# Designing a minibinder against a DUF2442 domain-containing protein

The binder covers a mixed surface on its target, a bacterial DUF2442 domain-containing protein. An exposed strand carrying acidic side chains runs through the site, flanked by loops and short helices that offer aromatic and other nonpolar groups.

Target sequence: MEWDVIDVKVAGDFALVVRFQDGLQGAVKFSPSFFRGVFTHLANPPEFQKVHVVDGVVTWPGELDLAPDAMYAEIKRSGEWLLN

Starting binder, 74 residues: GPSRREVRAHIRAVRARRGVPASSPFYVYREDGEPVLVLQNSRVFVFRPLPDDPEEMDRRIAEIIDEYEALLAQ

Structure prediction before any mutation:
């Protein structure tokens, strides 16, 4: 799928740089308000830094992930996805 | 139970039938082995577990989308 992620890197406190299968690249940036509910523990940098790719999806331990199709659409539109 | 890729395929199919944009923020994960659908933006947070049965999953996804859209309209 065009929205399959092939690489993710942490880019400072609470940001990621991602690259998709088709060569698209962009940033995912997290505002403090995003770290609620199931995402609460990711406000802790050591936990945030455990991000990796599983089967084309940006993922943290515990099978918590980000929507790759929405990520692709936003990065294609504006170069970044701001999560609030 | 179903894989995250299978769940995402169900979400895409239901979303396409309903005309929901691909950019809508649908997150999927497992809690205690059960798939969970999360929809959120700066104003709205919806967190709902999904059933394993394919037909029930599709009906539930559609209900969750309706809930999310009704909250956005407020």
């Amino acid at each position: 799928m065009e929205w399959d992620v092939i690489d993710v890197k942490v880019a400072g406190d609470f940001a990621l740089v991602v690259r998709f299968q088709d060569g698209l690249q962009g940033a995912v940036k997290f505002s403090p308000s995003f770290f609620r509910g199931v995402f609460t523990h990711l406000a802790n940098p050591p936990e945030f830094q455990k991000v990796h790719v599983v089967d084309g999806v940006v993922t943290w331990p515990g099978e918590l992930d980000l929507a790759p199709d929405a990520m692709y659409a936003e990065i294609k539109r504006s170069g970044e996805w701001l999560l609030n | 139970g179903p894989s995250r890729r299978e769940v995402r395929a169900h979400i895409r199919a239901v979303r396409a039938r309903r005309g929901v944009p691909a950019s809508s923020p649908f997150y999927v994960y497992r809690e205690d082995g059960e798939p969970v659908l999360v929809l959120q933006n700066s104003r709205v947070f919806v967190f709902r577990p999904l059933p394993d049965d394919p037909e029930e999953m599709d009906r539930r996804i559609a209900e969750i989308i309706d809930e999310y859209e009704a909250l956005l309209a407020q």

At the start, the binder's first helix presents arginines to the target's Asp55, Asp65 and Trp3. Its first strand lies beside the target strand that runs from Glu63 to Leu66, while its second and third strands reach the region from Phe34 to Val38.

Every structure and outcome here reflects a prediction model's reading of the interface rather than an experiment. Each round makes replacements in the working design, the best variant so far, and is compared with it.

## 1. Y29I, R30K and Q40V

Y29I and R30K in the first strand, together with Q40V in the second, make predicted binding much weaker. In the starting binder, Tyr29 rests against the target's Val38 and Leu64, Arg30 forms a salt bridge with its Glu63, and Gln40 touches its Phe34. The variant cannot be placed reliably on the target, so its contacts are unknown, and no single replacement can be blamed.

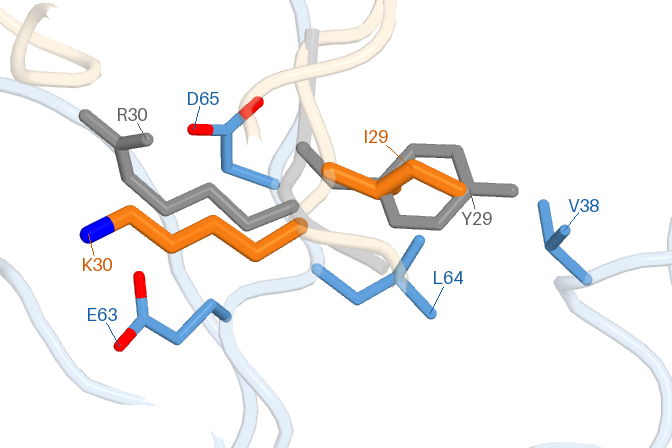
Y29I and R30K beside target Val38, Glu63, Leu64 and Asp65, with old side chains gray, new ones orange and target residues blue. Dashes in these pictures mark polar contacts in a single prediction; the description keeps to bonds found in a majority of the models.

## 2. R8K

Predicted binding is weaker with R8K in the first helix. The binder's Arg8 pairs with target Asp65 and leans on target Pro68, whereas the lysine variant has no dependable binding arrangement. Lysine keeps the positive charge, so the reach or broad, flat end of arginine may matter more than charge alone.

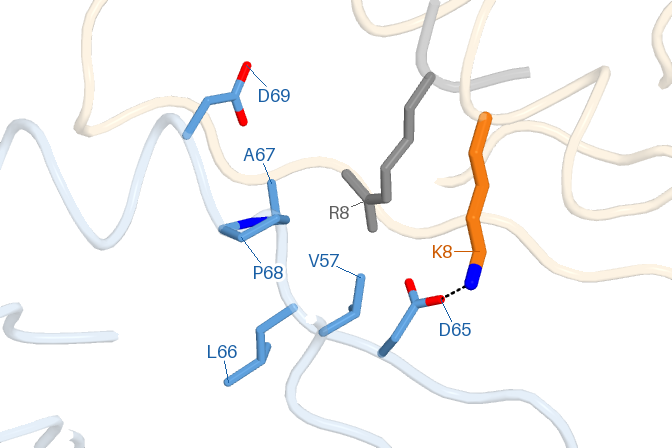
R8K near target Val57, Asp65 and Pro68.

## 3. R4D

R4D, a turn earlier on that helix, weakens predicted binding. Binder Arg4 makes a hydrogen bond to Thr59, a contact with Glu63 and a salt bridge to Asp65 on the target. The variant's placement is uncertain, but an aspartate would plausibly be repelled by these acidic neighbors.

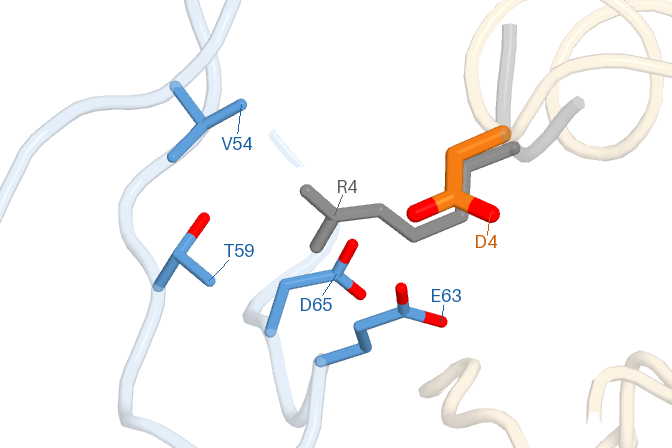
R4D with target Val54, Thr59, Glu63 and Asp65.

## 4. A22K

With A22K, in the loop before the first strand, predicted binding is weaker. The original alanine only grazes target Asp69 and Ala70, and no trustworthy complex emerges for lysine. The contacts leave this loss unexplained, though a nearby acid evidently does not guarantee that a positive charge will help.

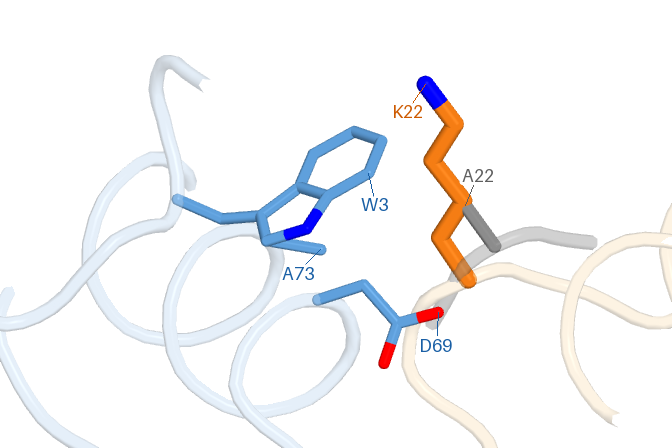
A22K alongside target Trp3, Asp69 and Ala73.

## 5. P25F

P25F, in the same loop, leaves predicted binding about the same. Proline brushes target Ala70 and Trp81, and phenylalanine is similarly peripheral, near target Ala67 and Ala70. Neighboring contacts are exchanged: binder Phe26 gains the target's Phe34 and Leu66, while binder Tyr27 loses its hold on target Phe39 and Leu66. Such shifts may cancel out. The starting sequence remains the working design.

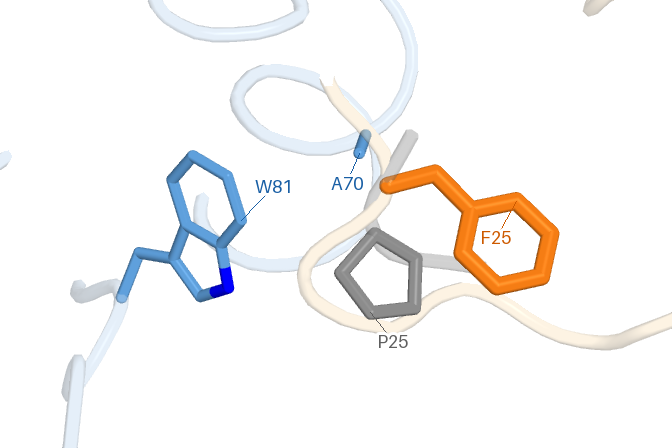
P25F next to target Ala70 and Trp81.

## 6. R4W, R15E and V38I

Combining R4W and R15E in the first helix with V38I in the second strand gives weaker predicted binding. Binder Arg15 and Val38 only skim target Asp69 and Val38, respectively, while binder Arg4 is well engaged. Losing its salt bridge to target Asp65 would fit round 3, but the replacements are not separated and the new complex is too uncertain to read.

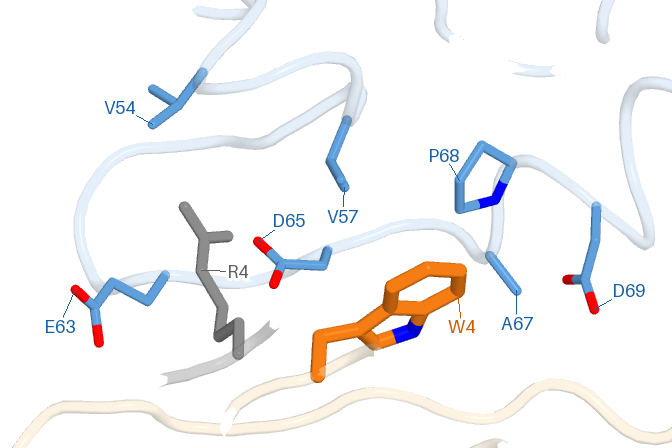
R4W amid target residues including Val54, Val57, Glu63 and Asp65.

## 7. V28L

V28L in the first strand makes predicted binding stronger. Valine already uses its backbone to hydrogen-bond to target Asp65. Leucine keeps that bond and adds one between the two backbones, although binder Arg5 loses its salt bridge to target Asp55.

Backbone hydrogen bonds are how strands join into a sheet, so leucine may help by letting the two strands align better. V28L enters the working design.

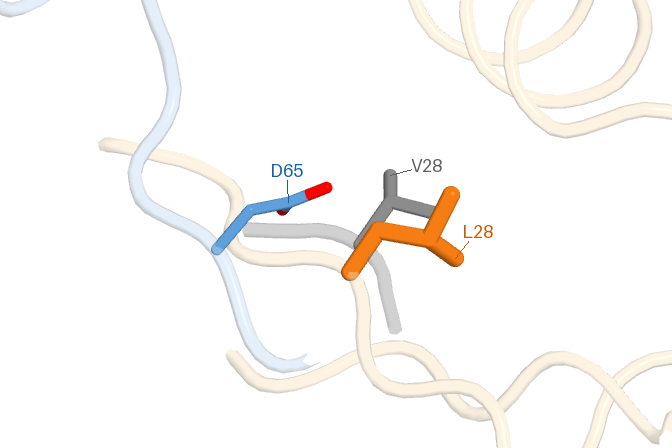
V28L beside target Asp65.

## 8. F26Y

Predicted binding becomes much stronger with F26Y, at the beginning of the first strand. Phenylalanine scarcely reaches target Ala67. Tyrosine pairs backbone to backbone with that residue, lies against target Ala67, Asp69 and Ala70, and hydrogen-bonds to Asp69. Among other shifts, binder Ser23 settles onto target Ala73 and Glu74, while binder Arg15 loses a salt bridge to target Asp69.

The added hydroxyl probably anchors the ring at a polar spot and helps extend the strand pairing. F26Y is carried forward.

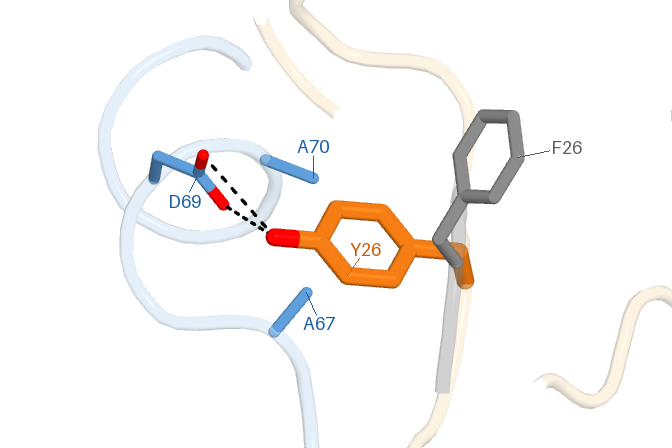
F26Y with target Ala67, Asp69 and Ala70.

## 9. R12Q

The first-helix replacement R12Q yields weaker predicted binding. Arginine lies against target Trp3 and forms a salt bridge with target Asp69. Glutamine still touches and hydrogen-bonds to the aspartate, but it has no charge and loses the tryptophan. Arginine seems useful because it can serve both partners, and it stays.

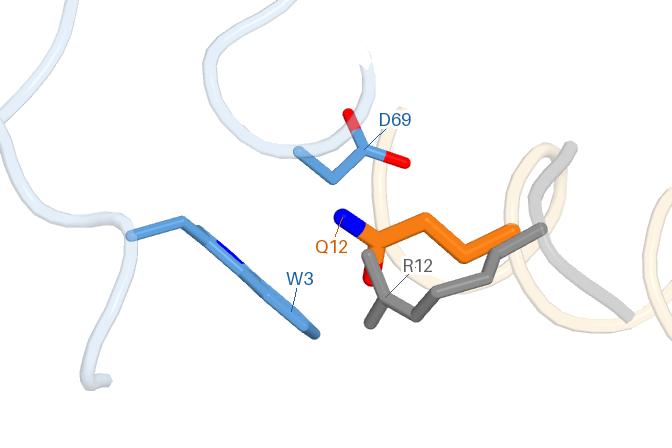
R12Q near target Trp3 and Asp69.

## 10. L28F, V44I and F45Y

When L28F in the first strand accompanies V44I and F45Y in the third, predicted binding is much weaker. Binder Phe28 retains the backbone bonds to target Asp65 and adds packing there. Position 44 trades a backbone hydrogen bond to target Arg36 for a faint contact with target Val38, and position 45 loses target Gly37 without finding a stable partner. The third strand may be pulling away, but this combination cannot identify the cause.

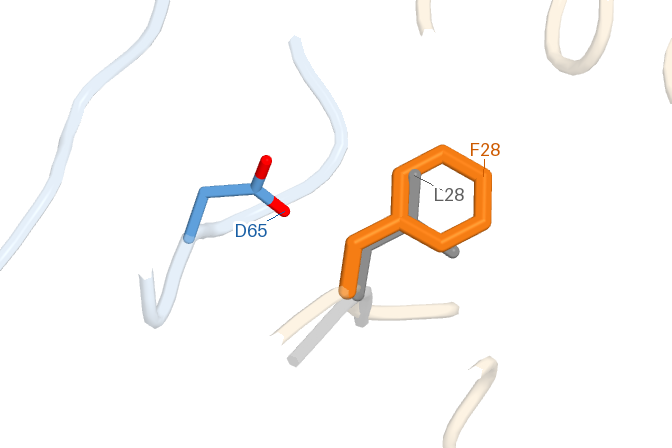
L28F next to target Asp65.

## 11. P25Y

P25Y in the loop makes predicted binding much weaker. In the current working design, proline sits against target Trp81 and Leu83. Tyrosine keeps both and adds a hydrogen bond to the backbone of target Leu82, yet binder Ser23 leaves target Ala73 and Glu74.

Phenylalanine is tolerated in round 5, before those serine contacts form. The cost may therefore come from disturbing the loop arrangement that accompanies F26Y. Proline is retained.

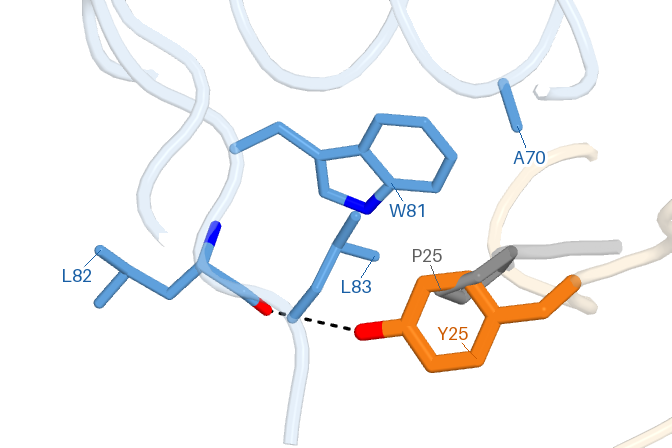
P25Y among target Ala70, Trp81, Leu82 and Leu83.

## 12. R12N

With R12N in the first helix, predicted binding is much weaker. Asparagine hydrogen-bonds to target Asp69 but loses arginine's salt bridge there and its contact with target Trp3. Binder Leu28 also gives up a hydrogen bond to target Asp65. The order of arginine, then glutamine, then asparagine suggests that length matters here, perhaps along with charge.

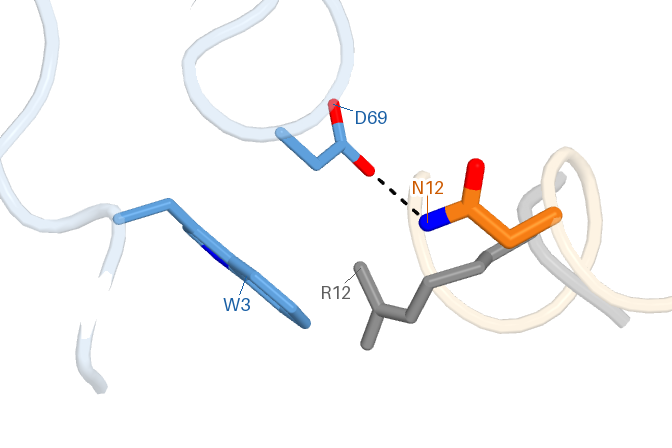
R12N beside target Trp3 and Asp69.

## 13. R8F, Y29A and F47E

R8F in the first helix, Y29A in the first strand and F47E in the third together give stronger predicted binding. Binder Phe8 exchanges a salt bridge for broader packing across target Val57, Asp65, Ala67 and Pro68. Binder Ala29 keeps target Val38 but loses Leu64. At position 47, where phenylalanine has no lasting contact, glutamate touches target Val38 and hydrogen-bonds to its backbone.

Elsewhere, binder Arg4 gains target Val54 and Val57, and binder Arg12 rests on target Asp69 without a salt bridge. The new packing and hydrogen bond may outweigh the losses, though no replacement earns individual credit. All three join the working design.

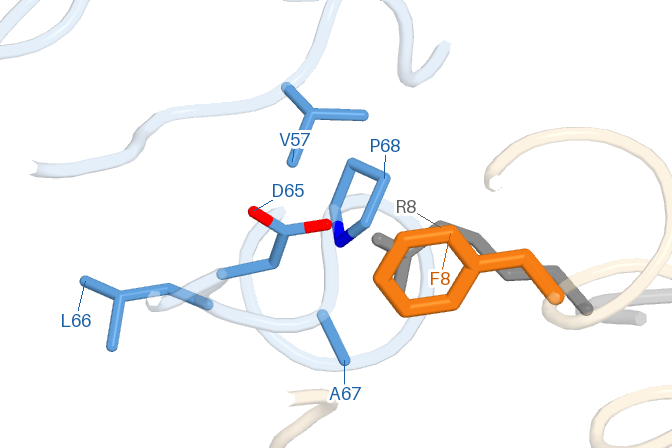
R8F with target Val57 and the stretch from Asp65 to Pro68.

## 14. F8M

Predicted binding is essentially unchanged by F8M in the first helix. Methionine covers target Val57, Asp65 and Pro68, as phenylalanine does, but misses Ala67. The salt bridge from binder Arg12 to target Asp69 returns. This patch appears to accept a sizable nonpolar side chain with or without a ring. The working design keeps phenylalanine.

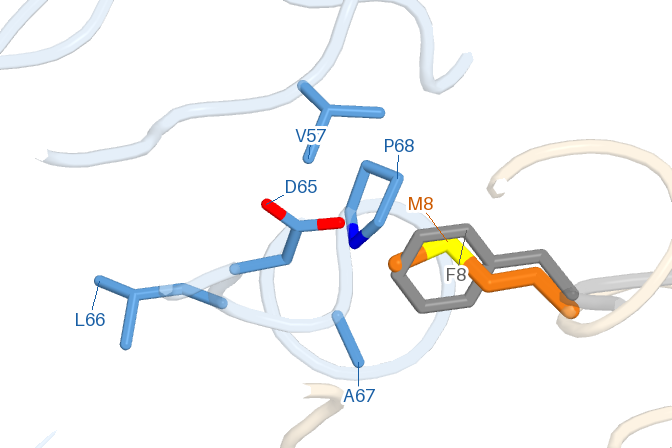
F8M near target Val57, Asp65, Ala67 and Pro68.

## 15. N41Y

N41Y in the second strand has little effect on predicted binding. Asparagine's backbone hydrogen-bonds to target Arg36, whereas tyrosine lies against target Asn84. Binder Ser42 takes over the bond to Arg36 and also pairs with the backbone of Asn84, while some helix and loop contacts disappear. This apparent compensation brings no net gain, and asparagine stays.

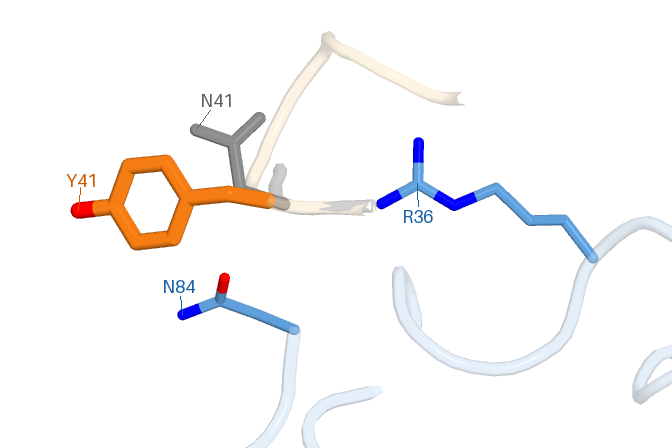
N41Y alongside target Arg36 and Asn84.

## 16. L28E

The first-strand replacement L28E leaves predicted binding much weaker. Backbone pairing with target Asp65 survives, but the new carboxylate sits close to that aspartate's own negative charge. Binder Pro25 also loses target Leu83. Repulsion is the likely cause, suggesting that good strand pairing cannot rescue a mismatched side chain. Leucine is kept.

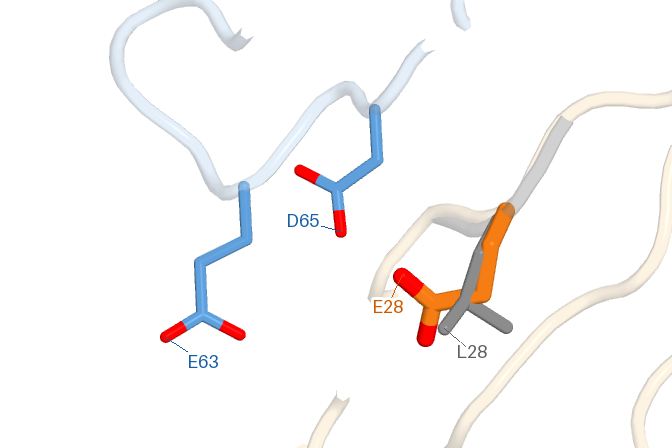
L28E beside target Glu63 and Asp65.

## 17. V44G

After V44G in the third strand, predicted binding holds roughly steady. Both valine and glycine make only glancing contact with target Arg36, although binder Val38 loses its contact with target Phe39. The side chain at position 44 seems to contribute little to this interface, and the replacement is not adopted.

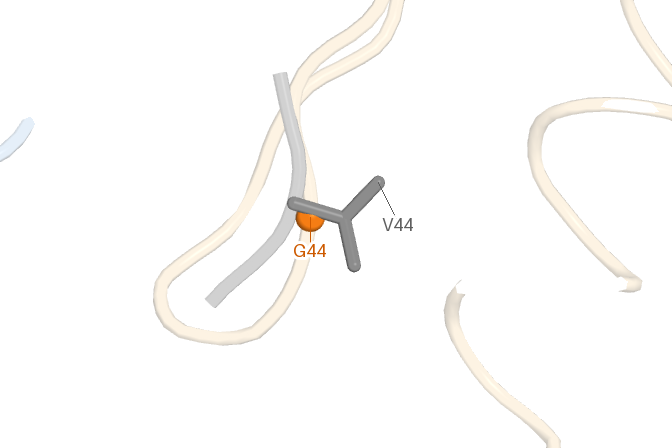
V44G, with no target residue close enough to be drawn.

## What this target wants from a binder

The best design is the one from round 13, carrying R8F, F26Y, V28L, Y29A and F47E. Its predicted binding is much stronger than that of the start, and its interface is modelled with confidence.

Final sequence: GPSRREVFAHIRAVRARRGVPASSPYYLAREDGEPVLVLQNSRVFVERPLPDDPEEMDRRIAEIIDEYEALLAQ

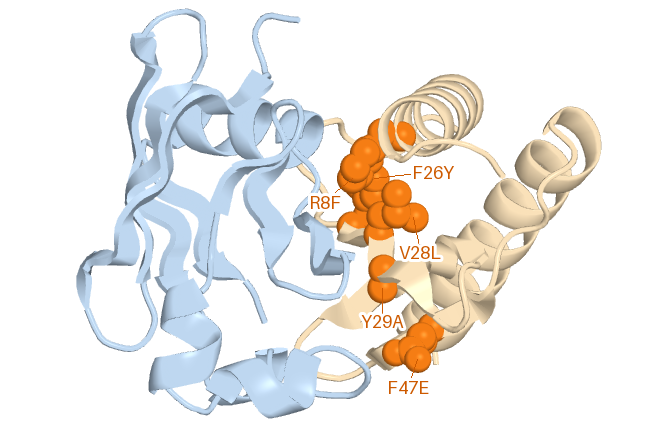
The final complex, with the target pale blue, the binder pale orange and the side chains that differ from the start as orange spheres.

The predictions favor a first strand that pairs with the target's backbone, with binder Tyr26, Leu28 and Arg30 meeting target Ala67, Asp65 and Glu63, respectively. The clearest preferences are tyrosine at 26, which can hydrogen-bond to target Asp69, and uncharged leucine at 28. Between them, binder Tyr27 supplies a ring for target Phe34, Phe39, Leu66 and Leu83, although it is never varied.

On the binder's helix, the predictions favor arginine at 4 near target Asp65, arginine at 12 spanning target Trp3 and Asp69, and phenylalanine or methionine at 8. Binder Ser23 and Pro25 hold the loop against the target. Alanine at 29 and glutamate at 47 fit beside target Val38, with support only as part of a combination, while binder positions 41 and 44 allow some variation.

The choices to avoid are acidic residues at binder positions 4 and 28, lysine at 8 or 22, shorter amides at 12, and tyrosine at 25. An extra hydrogen bond or a nearby opposite charge is not enough by itself: the predictions favor side chains that fit their own patch while preserving the strand pairing and loop contacts around it.